Side-chain replacements in a minibinder for a Knr4/Smi1-like domain-containing protein

The target is a Knr4/Smi1-like domain-containing protein: MNKEEIRKNIHELEERLNIIFPQLYIDFLSEINDGDVFEIDNSGVSLYSYSDLEERNRTYQIRDYEPNYFMIGQDGDLGYFINTSNPKDNSIYSNDLGALGSLEMKKESASIFDFIGKTW

The starting binder is: NKIEKATKVFLDFLKAMKRDYEKSLEKDKEDAEKKKTEGEEERERLRRRHERRERQRKLYEFHLRRFRRTFLKVLKKLQ

Predicted starting complex, target first:
């Protein structure tokens, strides 16, 4: 599947979910093949491909507990999120999946690329 | 109330993680059957997937043991 086909599928996902992904996240996501997982070196963090996003958010009930965010990856019980209430916010956030709705999101990085490239 | 909401979120999370653990085991069984009939490149890809899933299952087991103990302490304090 080429990059443009992935971008088309990402846009279809945005329409189906009625959300707008931050542009830098779309740029990153378009590089991950359908069904693959991007593992960040020297960490336990896994980032999902576009085709897994809807199921991952459904399984962990993100929309029920954090309607302004969308889960893009995890490290065990630690989830990683984008802010879907402001498409201009490219920041990556984290929270304990067992404490959604009770703890505030922690800002981890200003973008997905900063997040991947930081010292782990 | 606050305790009920926190308990529901925690139980839902544990259920989701348990489901992921069980699916991970089933996926490894399915991939093992594929290895019997696949070429070398596909077998290497399936081996990497097995290793990734195994790491994730070990992380789940670690978090389940720690998280259960910690959550029970929190529940006791909130009562």
């Amino acid at each position: 599947m080429n990059k443009e086909e992935i971008r088309k599928n990402i846009h279809e996902l945005e329409e189906r979910l009625n959300i707008i992904f931050p542009q830098l996240y779309i740029d990153f996501l378009s590089e991950i093949n359908d069904g693959d997982v991007f593992e960040i070196d020297n960490s336990g963090v896994s980032l999902y491909s576009y085709s897994d996003l809807e199921e991952r958010n459904r399984t962990y009930q993100i929309r029920d507990y954090e309607p302004n965010y969308f889960m893009i990856g995890q490290d065990g019980d630690l989830g990683y999120f984008i802010n879907t209430s402001n498409p201009k916010d490219n920041s990556i956030y984290s929270n304990d999946l067992g404490a959604l709705g009770s703890l505030e999101m922690k800002k981890e990085s200003a973008s997905i690329f900063d997040f991947i490239g930081k010292t782990w | 109330n606050k305790i009920e909401k926190a308990t529901k979120v925690f139980l839902d999370f544990l259920k989701a993680m348990k489901r992921d653990y069980e699916k991970s085991l089933e996926k490894d069984k399915e991939d093992a059957e594929k290895k019997k009939t696949e070429g070398e490149e596909e077998r290497e890809r399936l081996r990497r997937r097995h290793e990734r899933r195994e790491r994730q299952r070990k992380l789940y087991e670690f978090h389940l043991r720690r998280f259960r103990r910690t959550f029970l302490k929190v529940l006791k304090k909130l009562q």

All structures and binding effects described here come from computed predictions, not measurements.

In the starting binder, Asp20 forms a salt bridge with target Arg56 and lies against target Tyr60, hydrogen bonding to it. Is binding impaired by D20F? Yes, severely, by prediction. The mutant cannot be placed reliably on the target, perhaps because phenylalanine offers neither the charge nor the hydrogen bond. The start remains the current lead.

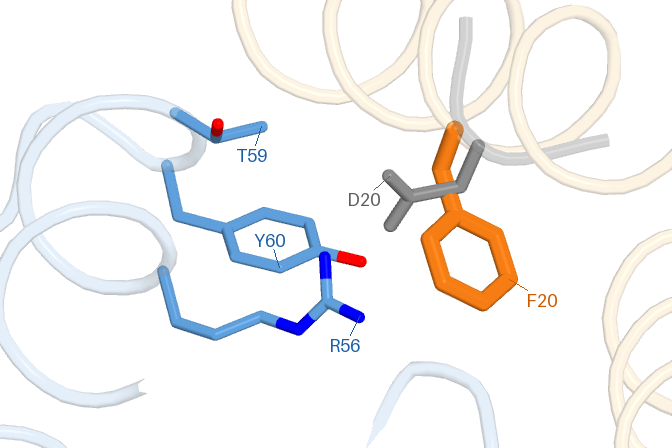
D20F is shown with target Arg56, Thr59 and Tyr60, with the old side chain gray, the new one orange and target residues blue. The close-ups each come from a single predicted structure, whose polar contacts are dashed; the text goes by what most predictions agree on, which may be fewer bonds.

Binder Arg66 makes a salt bridge with target Asp77. Should I expect R66K to boost binding? No, expect little change. Lysine makes the same bridge, suggesting that either positive side chain can serve here. The current lead keeps arginine.

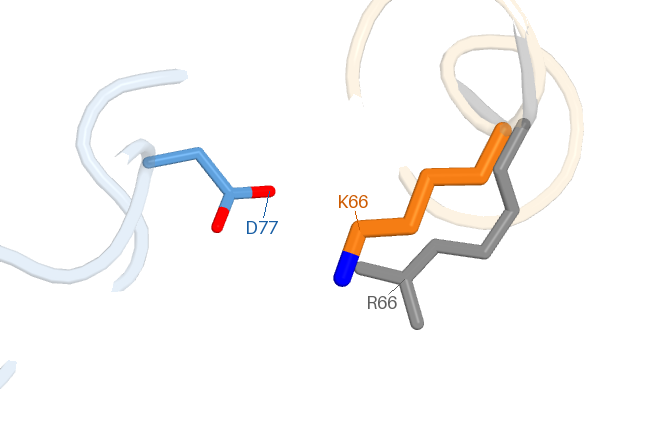
R66K is shown beside target Asp77.

Binder Met17 rests against target Tyr60. True or false: M17K makes this a weaker binder? True, it is predicted to be weaker. Lysine leaves Tyr60 for a salt bridge with target Asp77 and a hydrogen bond to the Gly76 backbone. These may not repay the lost nonpolar contact and the cost of drawing a charge out of water.

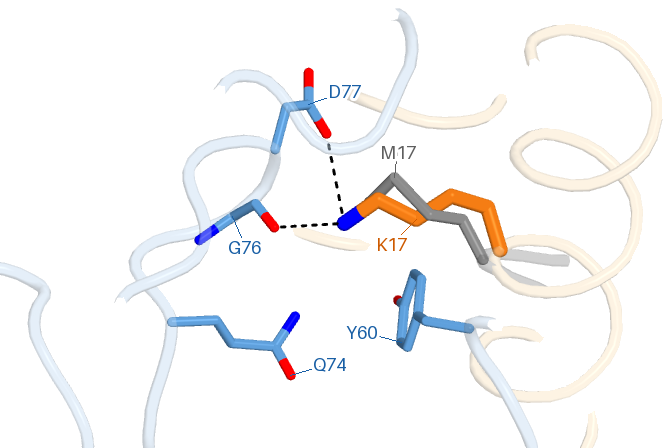
M17K is shown with target Tyr60, Gln74, Gly76 and Asp77.

Binder Val9 nestles among target Tyr65, Ala99 and Leu100. Does V9W disrupt association with the target? Yes, modelled association suffers. No dependable bound arrangement emerges, and a plausible reason is that tryptophan is too bulky for the space valine fills.

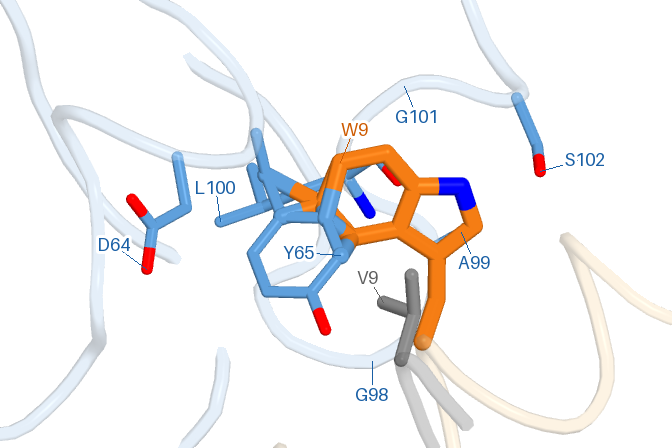
V9W is shown with target residues including Tyr65, Ala99 and Leu100.

Binder Ala16 sits against target Thr59 and Tyr60. Compared with the current lead, does the A16I version have improved binding? No, predicted binding declines sharply. The mutant's placement is uncertain, but the helices probably approach too closely here to admit a larger, branched side chain.

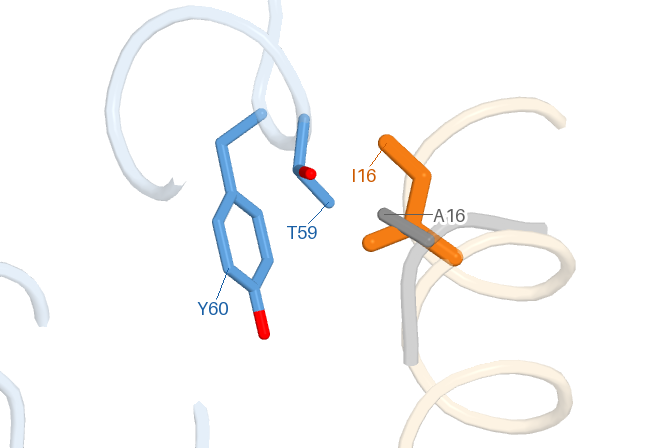
A16I is shown beside target Thr59 and Tyr60.

On the binder's second helix, Arg52 lies along target Glu39 and pairs with its charge. Is binding impaired by R52Y? Not at all; it is predicted to be enhanced. Tyrosine touches target Val37, Glu39 and Ser46 and hydrogen bonds to Ser46. Elsewhere, binder Phe67 gains contact with target Asp77, while binder Lys8 loses its hydrogen bond to target Tyr65. A broad ring with a polar tip seems to suit these strand residues better than a charge does. This mutant becomes the current lead.

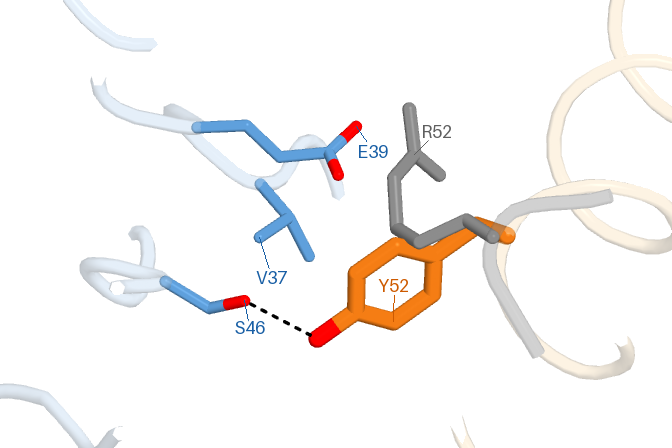
R52Y is shown with target Val37, Glu39 and Ser46.

Binder Arg49 donates a hydrogen bond to the backbone of target Gly35. Should I expect R49T to boost binding? No, expect a decline. Threonine, probably too short to reach that loop, makes no lasting contact, and the bond from binder Tyr52 to target Ser46 also disappears.

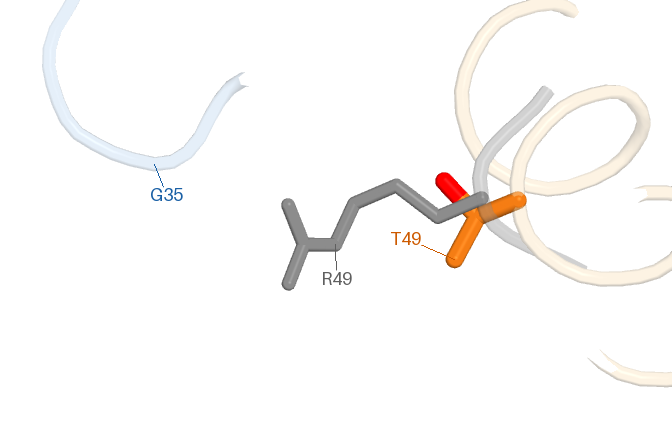
R49T is shown near target Gly35.

Binder Thr70 touches target Asp96 and Gly98. True or false: T70Y makes this a weaker binder? True, it is computed to be much weaker. Tyrosine keeps Asp96 and hydrogen bonds to target Asp77, but binder Phe67 loses Asp77 and binder Val74 loses target Ser102 and Leu103. The large ring may be prying its neighbours off the surface.

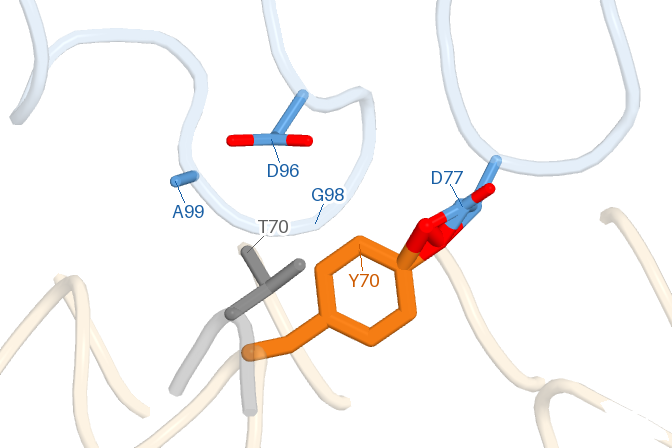
T70Y is shown with target Asp77, Asp96, Gly98 and Ala99.

In the current lead, Val9 contacts target Tyr65 and Leu100. Does V9F disrupt association? Yes, the predicted disruption is large. Phenylalanine keeps those partners and adds target Gly101, yet binder Asp12 and Ala16 lose their close fit with target Gln61 and Thr59, respectively. As with tryptophan, excess bulk is the likely trouble.

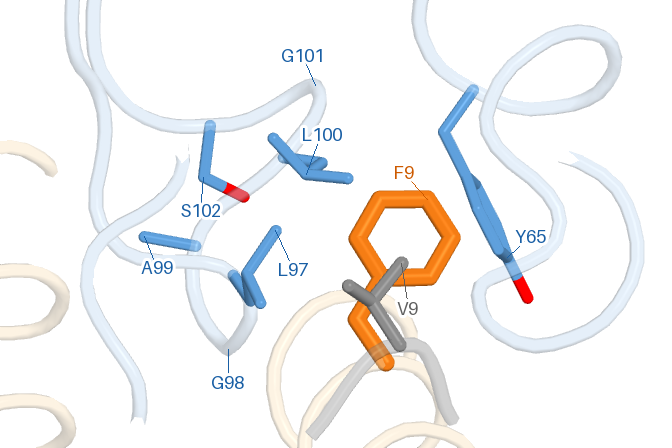
V9F is shown with target Tyr65 and the stretch from Leu97 to Ser102.

Binder His63 leans on target Gly76. Could you tell me whether the H63Y version binds better than the current lead? Yes, predicted binding improves greatly. Tyrosine covers target Asp75 as well as Gly76, and binder Lys8 regains its bond to target Tyr65. Better seating of the binder may contribute, though these contacts do not show that the ring itself is needed. H63Y joins R52Y in the current lead.

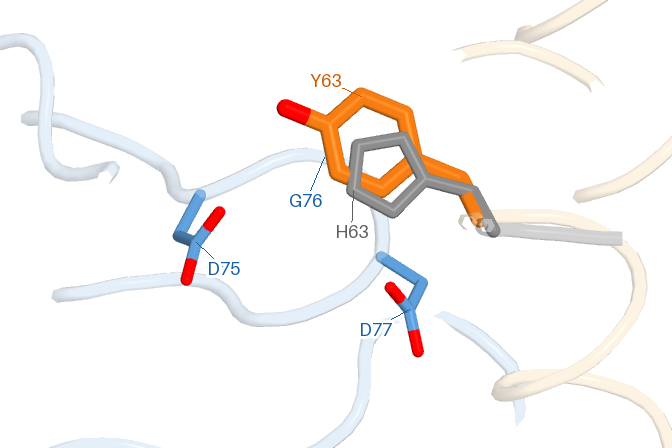
H63Y is shown with target Asp75, Gly76 and Asp77.

Binder Tyr52 spans target Val37, Glu39 and Ser46, with a hydrogen bond to the serine. Is binding impaired by Y52M? Yes, heavily, in the prediction. Methionine retains only Glu39, presumably because a flexible nonpolar chain replaces neither the ring's breadth nor its hydroxyl.

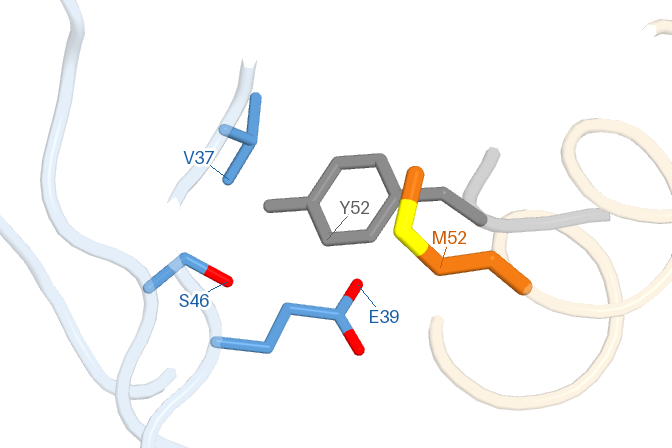
Y52M is shown with target Val37, Glu39 and Ser46.

Binder Arg55 forms a salt bridge with target Glu39. Should I expect R55V to boost binding? No, expect a steep decline. Valine has no persistent contact with the target. With binder Arg52 already replaced, this change probably leaves Glu39 without a positive partner.

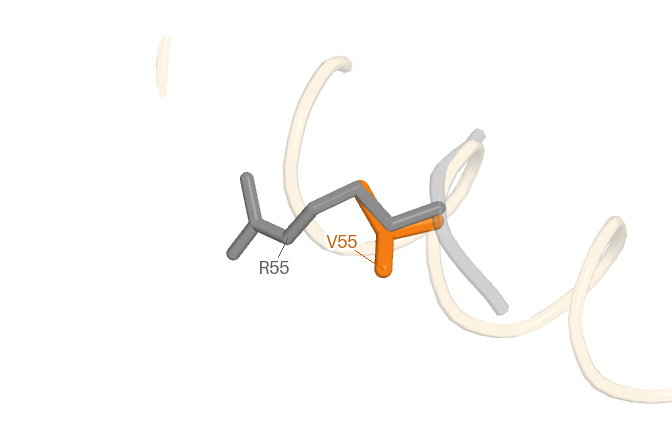
R55V is shown with the old binder laid onto the new pose and no target residue near enough to draw.

Binder Asp12 touches target Gln61 and hydrogen bonds to target Tyr65. True or false: D12E makes this a weaker binder? True, modelled binding weakens. Glutamate hydrogen bonds to Gln61 instead, and binder Lys8 also loses its bond to Tyr65. Since the charge is unchanged, the added length is the likely cause.

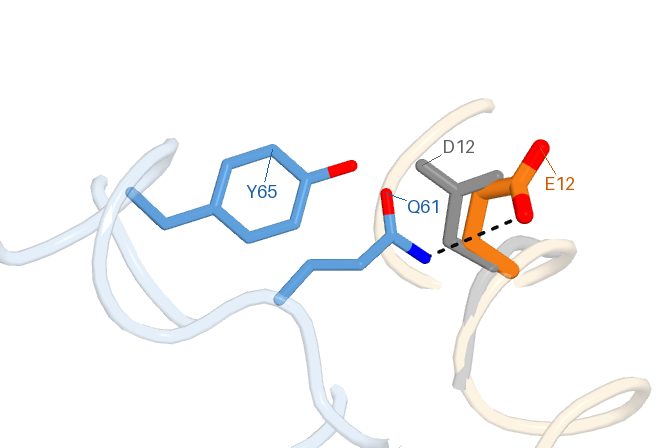
D12E is shown beside target Gln61 and Tyr65.

Binder Tyr52 still lies across target Val37, Glu39 and Ser46. Does Y52L disrupt association? Yes, it is predicted to do so badly. Like methionine, leucine reaches only Glu39 and cannot hydrogen bond to Ser46, so hydrophobic character alone appears insufficient.

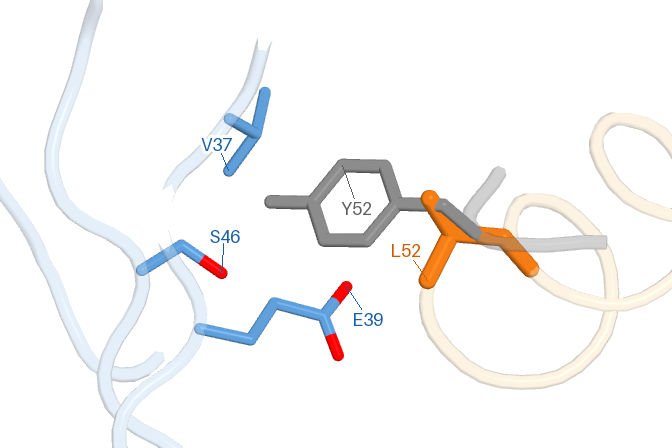
Y52L is shown with target Val37, Glu39 and Ser46.

Binder Asp12 has target Gln61 and Tyr65 as its partners. Compared with the current lead, does the D12Q version have improved binding? No, computed binding falls a long way. Glutamine stays against Gln61 and bonds to the backbone of target Thr59, but neither it nor binder Lys8 bonds to Tyr65. Extra length again seems to misplace the polar group, and losing the charge may add to the cost.

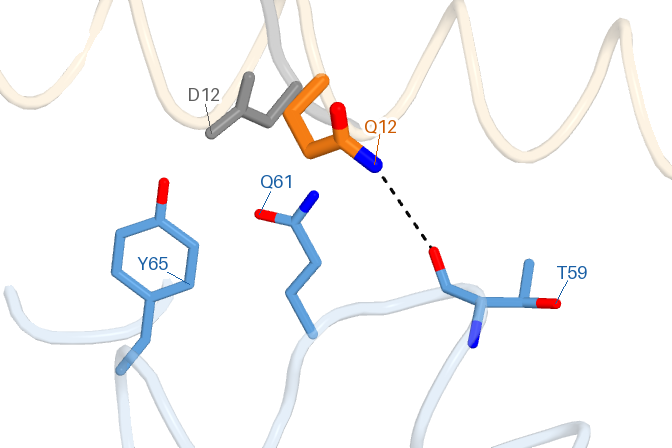
D12Q is shown with target Thr59, Gln61 and Tyr65.

The hydroxyl of binder Tyr52 bonds to target Ser46, alongside contacts with target Val37 and Glu39. Is binding impaired by Y52F, which removes only that hydroxyl? Yes, the predicted impairment is large. Phenylalanine meets target Ser46 and Gln74, and the binder shifts, altering contacts on its first helix too. The hydroxyl may therefore help hold the whole binder in register.

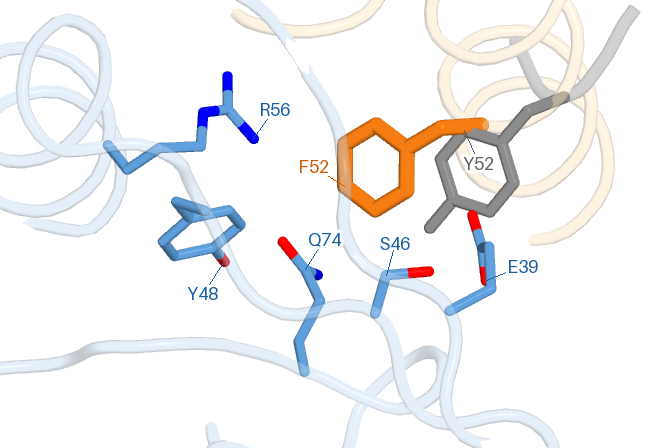
Y52F is shown with target Glu39, Ser46, Tyr48, Arg56 and Gln74, the old binder laid onto the new pose.

Binder Val74 rests on target Ser102 and Leu103. Should I expect V74H to boost binding? No, expect a large drop. Histidine sits against target Asp77, Asp96 and Gly98 instead, while binder Tyr63 and Arg66 lose their hold on target Asp75. A larger, more polar side chain apparently fits poorly beside Leu103.

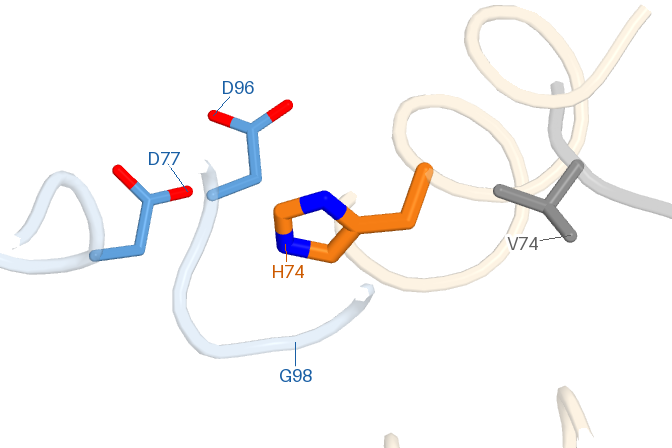
V74H is shown with target Asp77, Asp96 and Gly98, the old binder laid onto the new pose.

Binder Phe67 presses against target Asp77 and Gly98. True or false: F67A makes this a weaker binder? False, it is predicted to be stronger. Alanine still touches Asp77, and its backbone now hydrogen bonds to it. Binder Phe10 and Met17 gain contact with target Gly98 and Tyr60, respectively, and binder Arg45 pairs with target Asp36, although a few other contacts lapse. Removing the ring may let the helix settle against the acidic loop. F67A is carried into the current lead.

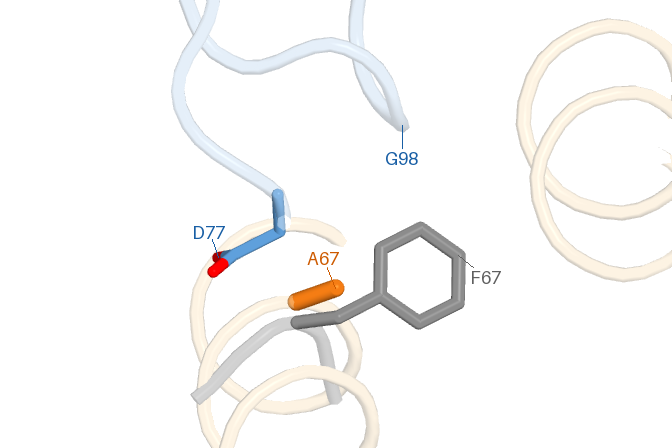
F67A is shown beside target Asp77 and Gly98.

Binder Tyr63 now covers target Asp75, Gly76 and Asp77. Does Y63N disrupt association? No, predicted association is about the same. Asparagine touches only Gly76, so the contacts do not explain the tie. The current lead keeps tyrosine.

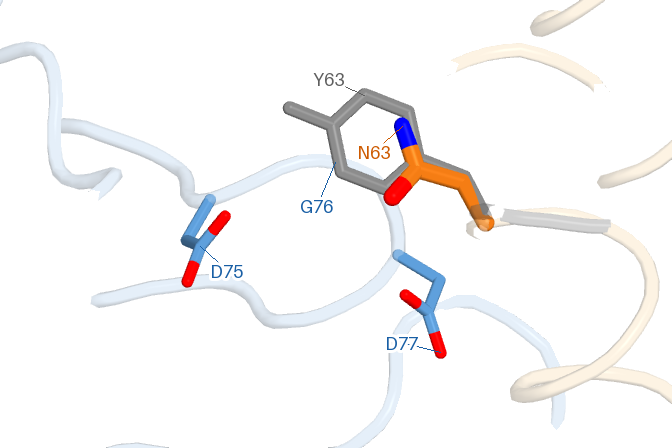
Y63N is shown with target Asp75, Gly76 and Asp77.

The best design overall, predicted to bind far better than the start, carries R52Y+H63Y+F67A: NKIEKATKVFLDFLKAMKRDYEKSLEKDKEDAEKKKTEGEEERERLRRRHEYRERQRKLYEFYLRRARRTFLKVLKKLQ

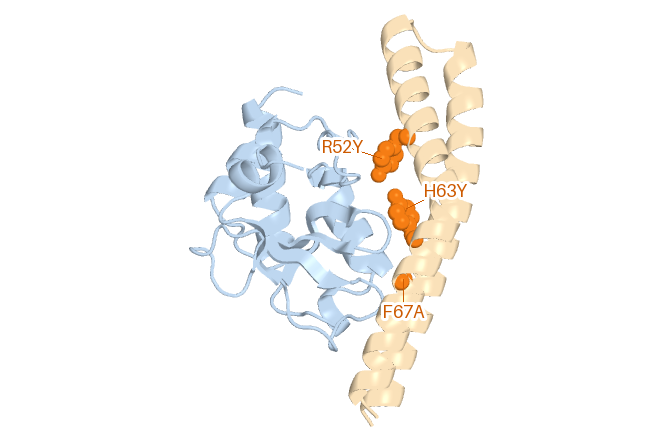
The final complex is shown with the target pale blue, the binder pale orange and the side chains that differ from the start as orange spheres.

What does this target want from a binder? On the binder's first helix, the predictions favor compact nonpolar residues at positions 9 and 16, methionine over lysine at 17, and aspartates at 12 and 20 to hydrogen bond with target Tyr65 and Tyr60. Binder Phe13 also lies in this interface, though no mutant tests it.

On the second helix, they favor tyrosine at 52, with its hydroxyl reaching target Ser46, and arginines at 49 and 55 for the target's Gly35 backbone and Glu39. Near target Asp77, they favor alanine over phenylalanine at 67 and accept arginine or lysine at 66. At 63, tyrosine is preferred to histidine, with asparagine comparable once Ala67 is present. The predictions argue against bulky side chains at binder positions 9, 16, 70 and 74, a longer one at 12, and nonpolar replacements at 20, 52 and 55.